# Fitting a minibinder to a MarR-type helical surface

How can a small protein hold on to a surface where oily side chains lie among charged ones? It must cover the nonpolar patches while leaving each charge either a partner or access to water. That is the problem posed by this largely helical site on an HTH marR-type domain-containing protein.

Target sequence: MSVMESLRLWREADRALAEASRRYMRLNESDMRAIRMLMQAQKQGQIITPRDIASEVGISSASTTKLIDRLVAAGHLIRAPHPKDQRSICISVTPETAQAARETIGRQHARRFDAAVAMSSDEREVVIRFLTALAEADEPQGDLTAQ

Starting minibinder, 91 residues: SSDEDAKREKLSLNIFQLWEALEKVLLDPNFSSSDLKKIRDFILILAFNPGITSWDDVEAAMQKVLDGLDTEDAKAELQAVFDEVVAEVNQ

Predicted starting complex, target first:
Amino acid sequence: MSVMESLRLWREADRALAEASRRYMRLNESDMRAIRMLMQAQKQGQIITPRDIASEVGISSASTTKLIDRLVAAGHLIRAPHPKDQRSICISVTPETAQAARETIGRQHARRFDAAVAMSSDEREVVIRFLTALAEADEPQGDLTAQ
Amino acid sequence: SSDEDAKREKLSLNIFQLWEALEKVLLDPNFSSSDLKKIRDFILILAFNPGITSWDDVEAAMQKVLDGLDTEDAKAELQAVFDEVVAEVNQ
């Protein structure tokens, strides 16, 4: 297997791990406020609607829908019919998501460390030197940026 | 409870951030293979150990891995990574 084919395989694996991690790490401040509100409301027995989320986060109804869609797709939230008004929906947090993601993502990070553990410090330094040289070769040179 | 659910979700988000930050040390020549194995074991403890239920538990595990590193240079480098994450978590 050539060095370049090995880099391609690593890029594919890195992209998959980064996407899994980013699903949780793409939680911006608004996402976190919504999740925190929902957790507190569930403790108090409150039913939370998308309007309540919009008010808490301070965003439009359209932005609230996108936030909820994103968090449902990420497995953080569930939509359900409102118990007192079937035309309305309520939002709740999934109870198992954090632990399952922690196990999956943690195992993938540990596998990267297993690869590094198998290498000597000298071997790791050679890899750093190669990747640094590759990155420098790809940087725009002064003539390109001056033109 | 839902309060415990919120704490578990926040804890997991903070752990993911810590794991991303640890990628910085993968090829750092200051870390021996033995030290990298200890860091790998720390990653797995956070992923699978049911006793890790709070950020305080994570910080206690951080101290254990720091105490176990072979050199003061490795300890200083890993401490710097941990300090950065702890500061971000406390924002």
């Amino acid at each position: 297997m050539s060095v370049m084919e090995s880099l391609r395989l690593w890029r594919e694996a890195d992209r998959a791990l980064a996407e899994a991690s980013r699903r949780y790490m793409r939680l911006n401040e608004s996402d976190m406020r919504a999740i925190r509100m929902l957790m507190q409301a569930q403790k108090q027995g409150q039913i939370i609607t998308p309007r309540d989320i919009a008010s808490e986060v301070g965003i439009s109804s359209a932005s609230t829908t996108k936030l909820i869609d994103r968090l449902v797709a990420a497995g953080h939230l569930i939509r359900a019919p409102h118990p007192k008004d079937q035309r309305s929906i309520c939002i709740s947090v999934t109870p198992e998501t954090a632990q399952a993601a922690r196990e999956t993502i943690g195992r993938q990070h540990a596998r990267r460390f297993d690869a590094a553990v198998a290498m000597s410090s000298d071997e790791r330094e050679v890899v750093i030197r190669f990747l640094t040289a590759l990155a420098e070769a790809d940087e725009p040179q002064g003539d390109l940026t001056a033109q | 409870s839902s309060d415990e659910d919120a704490k578990r979700e926040k804890l997991s988000l903070n752990i993911f951030q810590l794991w991303e930050a640890l990628e910085k040390v993968l090829l750092d020549p200051n870390f021996s293979s033995s030290d990298l194995k200890k860091i790998r074991d720390f990653i797995l403890i956070l992923a699978f150990n049911p006793g890790i239920t709070s950020w305080d538990d994570v910080e206690a595990a951080m101290q254990k891995v720091l105490d176990g590193l072979d050199t003061e240079d490795a300890k200083a480098e890993l401490q710097a990574v941990f300090d950065e994450v702890v500061a971000e978590v406390n924002q």

All structures and binding effects here are predicted by computation, not measured in experiments. Each round makes one binder mutation in the reference, meaning the best design so far, and compares the two.

## 1. Serine 2 to aspartate

What is the expected effect of serine 2 to aspartate on binding? Essentially none. Neither side chain keeps a lasting contact with the target from the start of helix 1, so the starting design remains the reference.

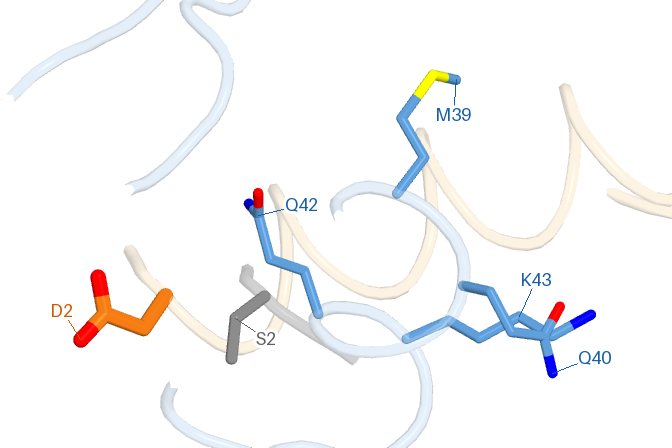
Serine 2 to aspartate, with the old side chain gray, the new one orange, and target Met39, Gln40, Gln42 and Lys43 blue. Throughout, dashed lines are the polar contacts of just the one model drawn; the description keeps to bonds found in a majority of the models.

## 2. Leucine 22 to asparagine

Does leucine 22 to asparagine do anything to binding? Not really; the prediction is neutral. Leucine in helix 1 rests against target Phe113, while polar asparagine only grazes it, suggesting that this contact is dispensable.

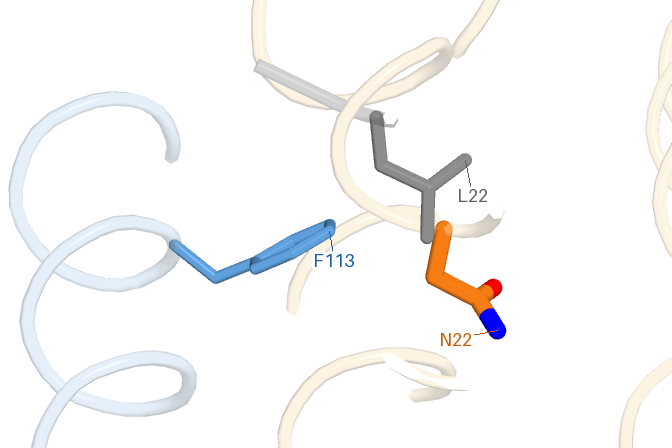
Leucine 22 to asparagine, beside target Phe113.

## 3. Leucine 11 to phenylalanine

How does leucine 11 to phenylalanine affect the favorability of binding? It is predicted to stay level. The ring reaches from helix 1 to target Arg102, which leucine hardly meets, but the closer contact brings no evident advantage.

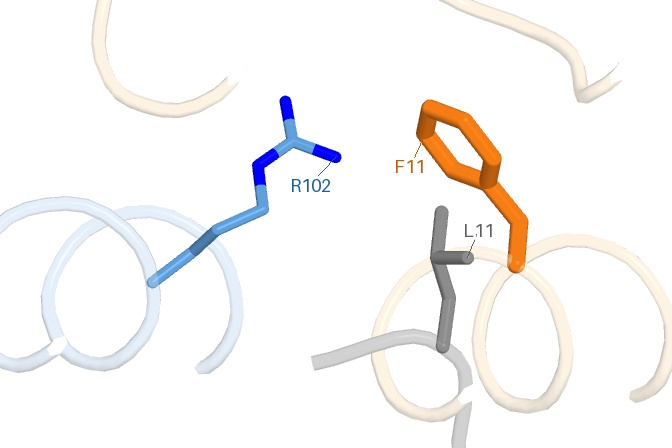
Leucine 11 to phenylalanine, beside target Arg102.

## 4. Leucine 36 to glutamate

What should we expect from leucine 36 to glutamate? Binding is expected to diminish greatly. Leucine in helix 2 nestles among target Phe113, Ala116 and Arg124, whereas the variant cannot be placed reliably on the target. Burying a charge in this mostly nonpolar space is the likely problem.

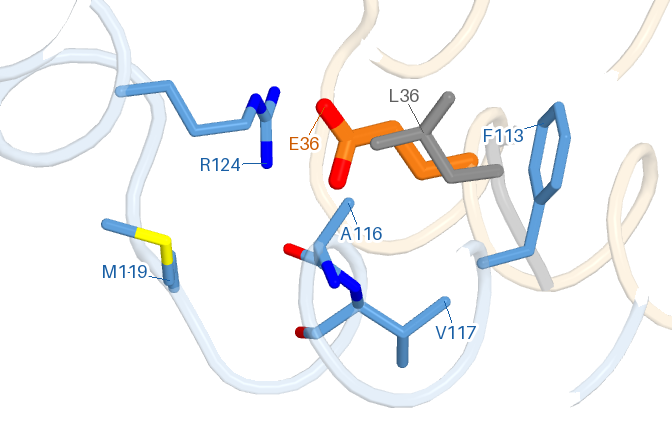
Leucine 36 to glutamate, overlaid on the reference pose near target Phe113, Ala116 and Arg124.

## 5. Aspartate 5 to leucine

Does aspartate 5 to leucine change binding at all? Not appreciably, in the prediction. Aspartate in helix 1 skims target Pro95; leucine lies against both Thr94 and Pro95. Binder Pro29 also meets target Glu125, yet the reference stands.

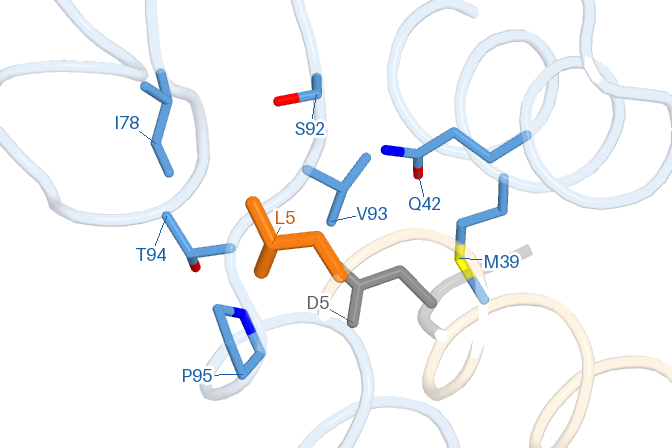
Aspartate 5 to leucine, near target Val93, Thr94 and Pro95.

## 6. Phenylalanine 16 to isoleucine

What happens to the favorability of binding with phenylalanine 16 to isoleucine? It is predicted to go up, and this variant becomes the reference. Both helix 1 side chains touch target Ala101, Arg102 and Ile105.

The differences lie nearby: binder Arg8 gains a salt bridge to target Glu96, and binder Ser12 settles against target Arg102 with a hydrogen bond. The smaller hydrophobic residue may let the helix seat more closely.

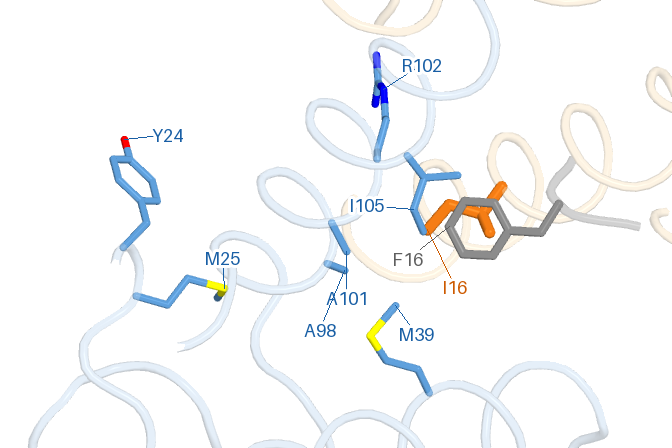
Phenylalanine 16 to isoleucine, near target Ala101, Arg102 and Ile105.

## 7. Leucine 36 to tyrosine

What effect is expected from leucine 36 to tyrosine? Weaker predicted binding. Tyrosine keeps leucine's partners and adds target Val117, but binder Leu26 loses target Ala116. Together with the glutamate result, this suggests a space suited to a moderately sized nonpolar group.

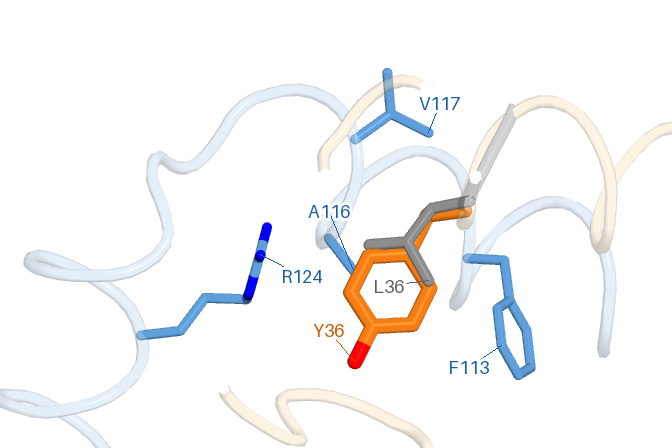
Leucine 36 to tyrosine, among target Phe113, Ala116, Val117 and Arg124.

## 8. Serine 12 to glutamine

Does serine 12 to glutamine alter binding? Yes, it is predicted to weaken it. Glutamine still touches target Ala98 and Arg102 but lacks serine's hydrogen bond to the arginine. Binder Asp5, Arg8 and Ile16 also lose their links to target Pro95, Glu96 and Ala101, respectively, as though the longer side chain props helix 1 away.

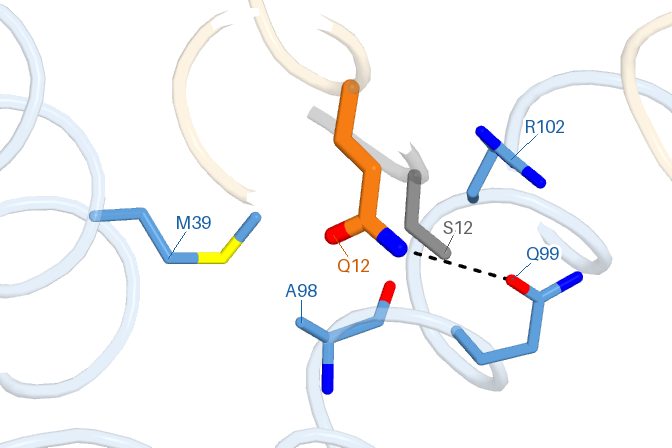
Serine 12 to glutamine, near target Ala98, Gln99 and Arg102.

## 9. Lysine 37 to leucine

How does the favorability of binding respond to lysine 37 to leucine? It is computed to be about the same. Leucine in helix 2 leans on target Val117, which lysine only brushes, and binder Leu36 joins it. Covering this valine apparently adds little.

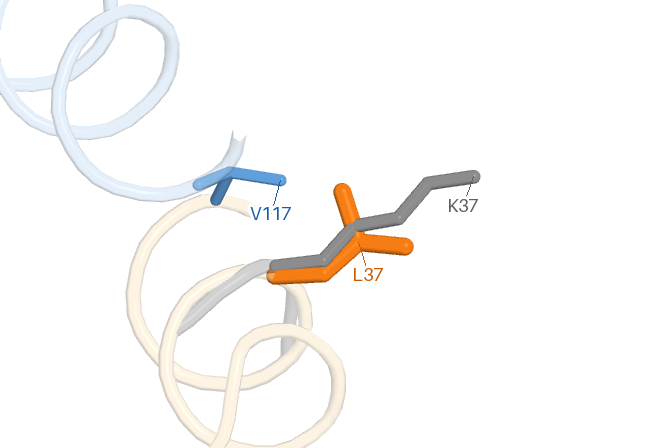
Lysine 37 to leucine, beside target Val117.

## 10. Proline 29 to aspartate

What is proline 29 to aspartate expected to do? It is expected to diminish binding. In the loop between helices 1 and 2, proline touches target Ser121 and Glu125, with a backbone hydrogen bond to Ser121. Aspartate merely grazes target Ile128.

Contacts shift elsewhere too: binder Ser33 gains a hydrogen bond to target Arg124, but binder Arg8 loses its salt bridge and Leu26 leaves target Ala116. Repulsion from target Glu125 may unsettle the loop.

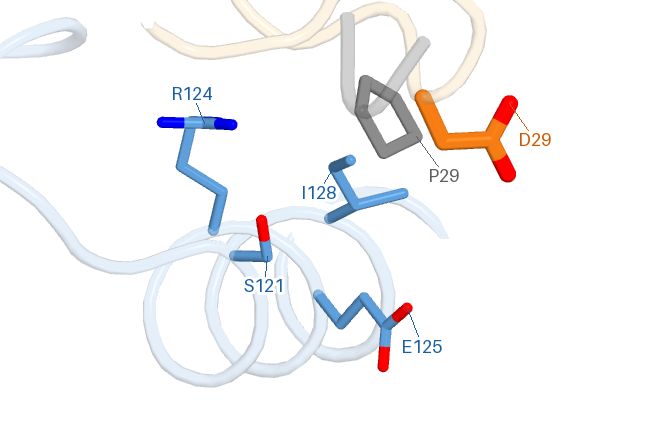
Proline 29 to aspartate, near target Ser121, Glu125 and Ile128.

## 11. Serine 12 to aspartate

Does serine 12 to aspartate make any difference? Yes, modelled binding weakens. Aspartate forms a salt bridge with target Arg102 but leaves Ala98, while binder Asp5 and Arg8 lose their hold around target Pro95 and Glu96. Considering glutamine too, small, neutral serine seems to seat helix 1 best.

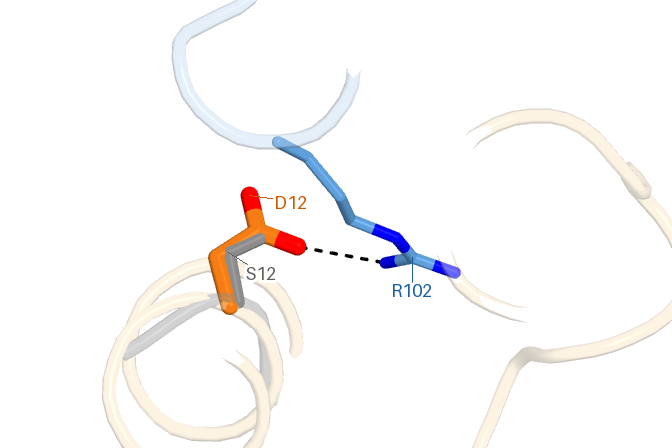
Serine 12 to aspartate beside target Arg102, with the old binder overlaid on the new pose.

## 12. Aspartate 28 to glutamine

How is the favorability of binding affected by aspartate 28 to glutamine? It is predicted to go down. Both loop residues scarcely reach target Arg124 and Ile128, so local contacts do not explain it. Elsewhere, contacts with target Arg112 and Val117 are gained, while links to Glu96, Ala101 and Glu125 are lost.

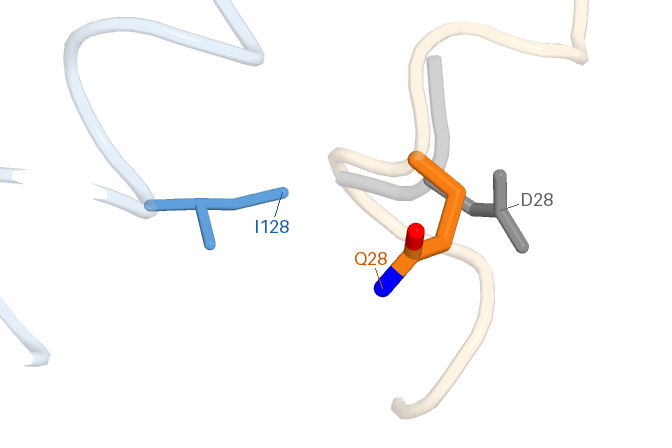
Aspartate 28 to glutamine, near target Ile128.

## 13. Tryptophan 19 to phenylalanine

What is the expected effect of tryptophan 19 to phenylalanine? It is expected to enhance binding, and it joins Ile16 in the new reference. Both helix 1 residues lie against target Ile105, Gly106 and His109, with a backbone hydrogen bond to His109. Phenylalanine also meets target Arg102. The smaller ring may fit better over the shallow surface at the glycine.

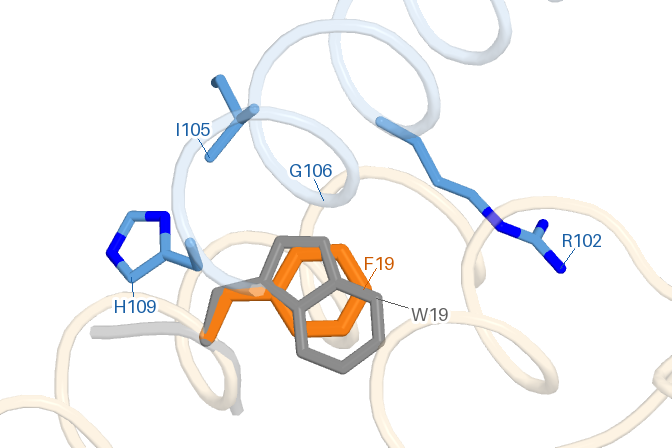
Tryptophan 19 to phenylalanine, among target Arg102, Ile105, Gly106 and His109.

## 14. Arginine 40 to valine

Does arginine 40 to valine do anything to binding? Yes, it is predicted to weaken it severely. Arginine stretches from helix 2 across target Ala110 and Phe113 to form a salt bridge with Asp114. The variant yields no trustworthy bound arrangement. Valine lacks both reach and charge, and either loss could matter.

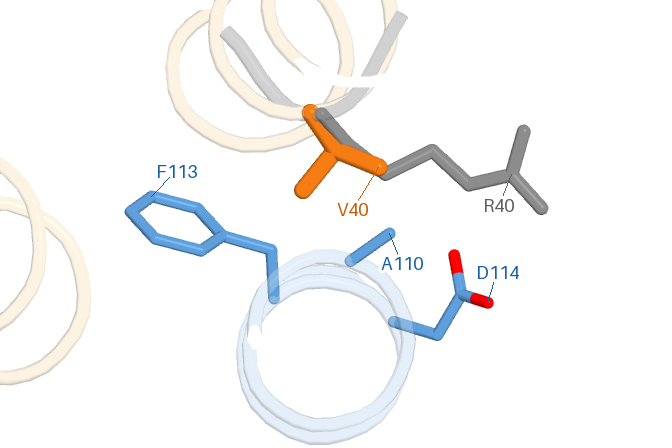
Arginine 40 to valine, overlaid on the reference pose near target Ala110, Phe113 and Asp114.

## 15. Alanine 47 to glutamate

How does alanine 47 to glutamate affect the favorability of binding? The prediction hardly moves. Alanine in helix 2 makes only glancing contacts. Glutamate lies along target Glu103, Gly106 and Arg107, with a salt bridge to Arg107 and a backbone hydrogen bond to Arg102. Binder Phe48 loses target Arg107, however, which may offset the gain.

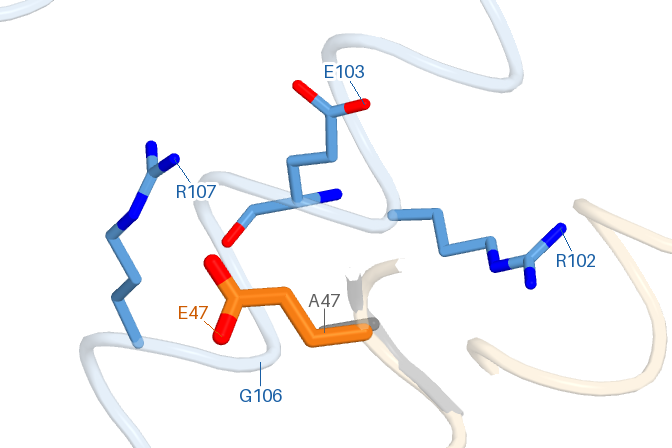
Alanine 47 to glutamate, near target Arg102, Glu103, Gly106 and Arg107.

## 16. Leucine 44 to glycine

What should we expect from leucine 44 to glycine? Little effect on predicted binding. Removing this helix 2 side chain gives up its contact with target Ala110, while binder Lys37 picks up target Val117. The leucine appears to contribute little.

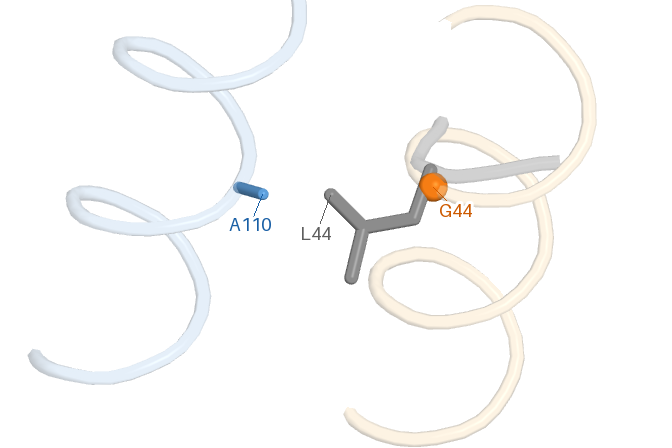
Leucine 44 to glycine, beside target Ala110.

## 17. Valine 25 to glutamate

Does valine 25 to glutamate change binding? Not really; it is modelled as neutral. Valine, late in helix 1, touches target Phe113, while glutamate has no settled partner and may remain in water. Binder Leu13 loses target Lys43 and binder Phe19 loses its backbone hydrogen bond, while binder Leu36 gains target Val117.

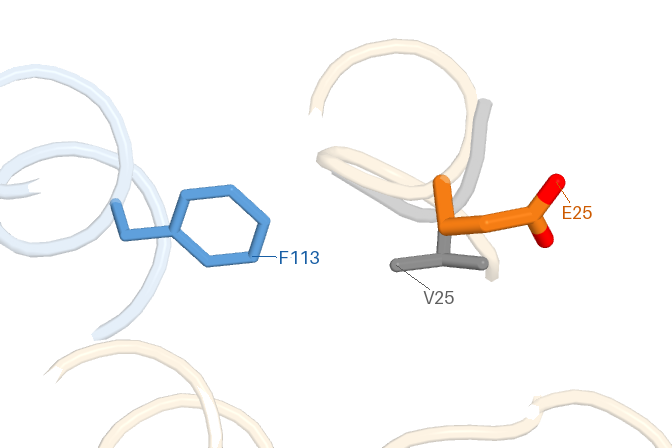
Valine 25 to glutamate, beside target Phe113.

## 18. Proline 29 to threonine

What does proline 29 to threonine do to the favorability of binding? It is predicted to be largely unaffected. The loop trades a backbone hydrogen bond to target Ser121 for contact with target Glu125. Although the reference has changed since round 10, this suggests that aspartate's charge matters more than losing proline.

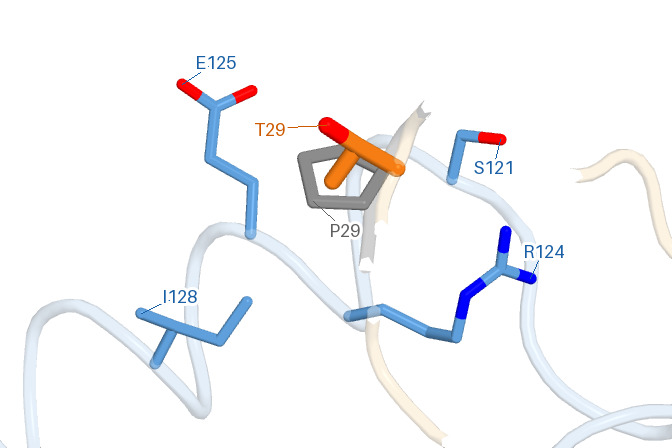
Proline 29 to threonine, near target Ser121, Arg124 and Glu125.

## 19. Asparagine 49 to histidine

What effect is expected from asparagine 49 to histidine? No real change in predicted binding, so the reference stays. In the loop after helix 2, either residue only brushes target Arg102.

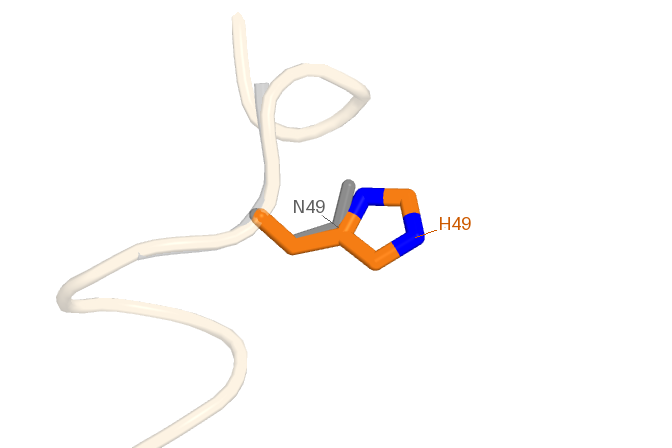
Asparagine 49 to histidine, with no target residue close enough to draw.

## What this target wants from a binder

The best design carries phenylalanine 16 to isoleucine and tryptophan 19 to phenylalanine. It ranks far above the start in predicted binding, and its interface is modelled with confidence.

Its sequence: SSDEDAKREKLSLNIIQLFEALEKVLLDPNFSSSDLKKIRDFILILAFNPGITSWDDVEAAMQKVLDGLDTEDAKAELQAVFDEVVAEVNQ

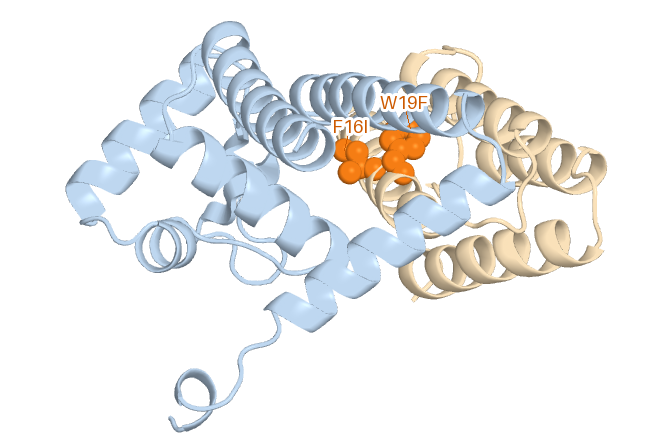
The whole complex, with the target pale blue, the binder pale orange, and binder Ile16 and Phe19 as orange spheres.

Along helix 1, the predictions favor hydrophobic side chains of restrained size: isoleucine at 16 and phenylalanine at 19, both against target Arg102 and Ile105. At 12 they favor a small, neutral hydrogen-bonding residue over a longer or acidic one. The salt bridge from binder Arg8 to target Glu96 disappears in several poorer variants and may signal good seating, though no round tests it directly.

Along helix 2, they favor a medium-sized aliphatic residue at 36, beside target Phe113 and Ala116, and a long, positive one at 40, reaching target Asp114. Glutamate at 36 and valine at 40 are the choices most to avoid; tyrosine at 36 carries a smaller predicted cost. In the connecting loop, they favor aspartate over glutamine at 28, and proline or threonine over an acid at 29.

Binder positions 2, 5, 11, 22, 25, 37, 44, 47 and 49 each tolerate the one mutation tried. Several of those mutations add contacts without benefit, so the predictions favor a good fit at the sensitive positions over simply touching more of the target.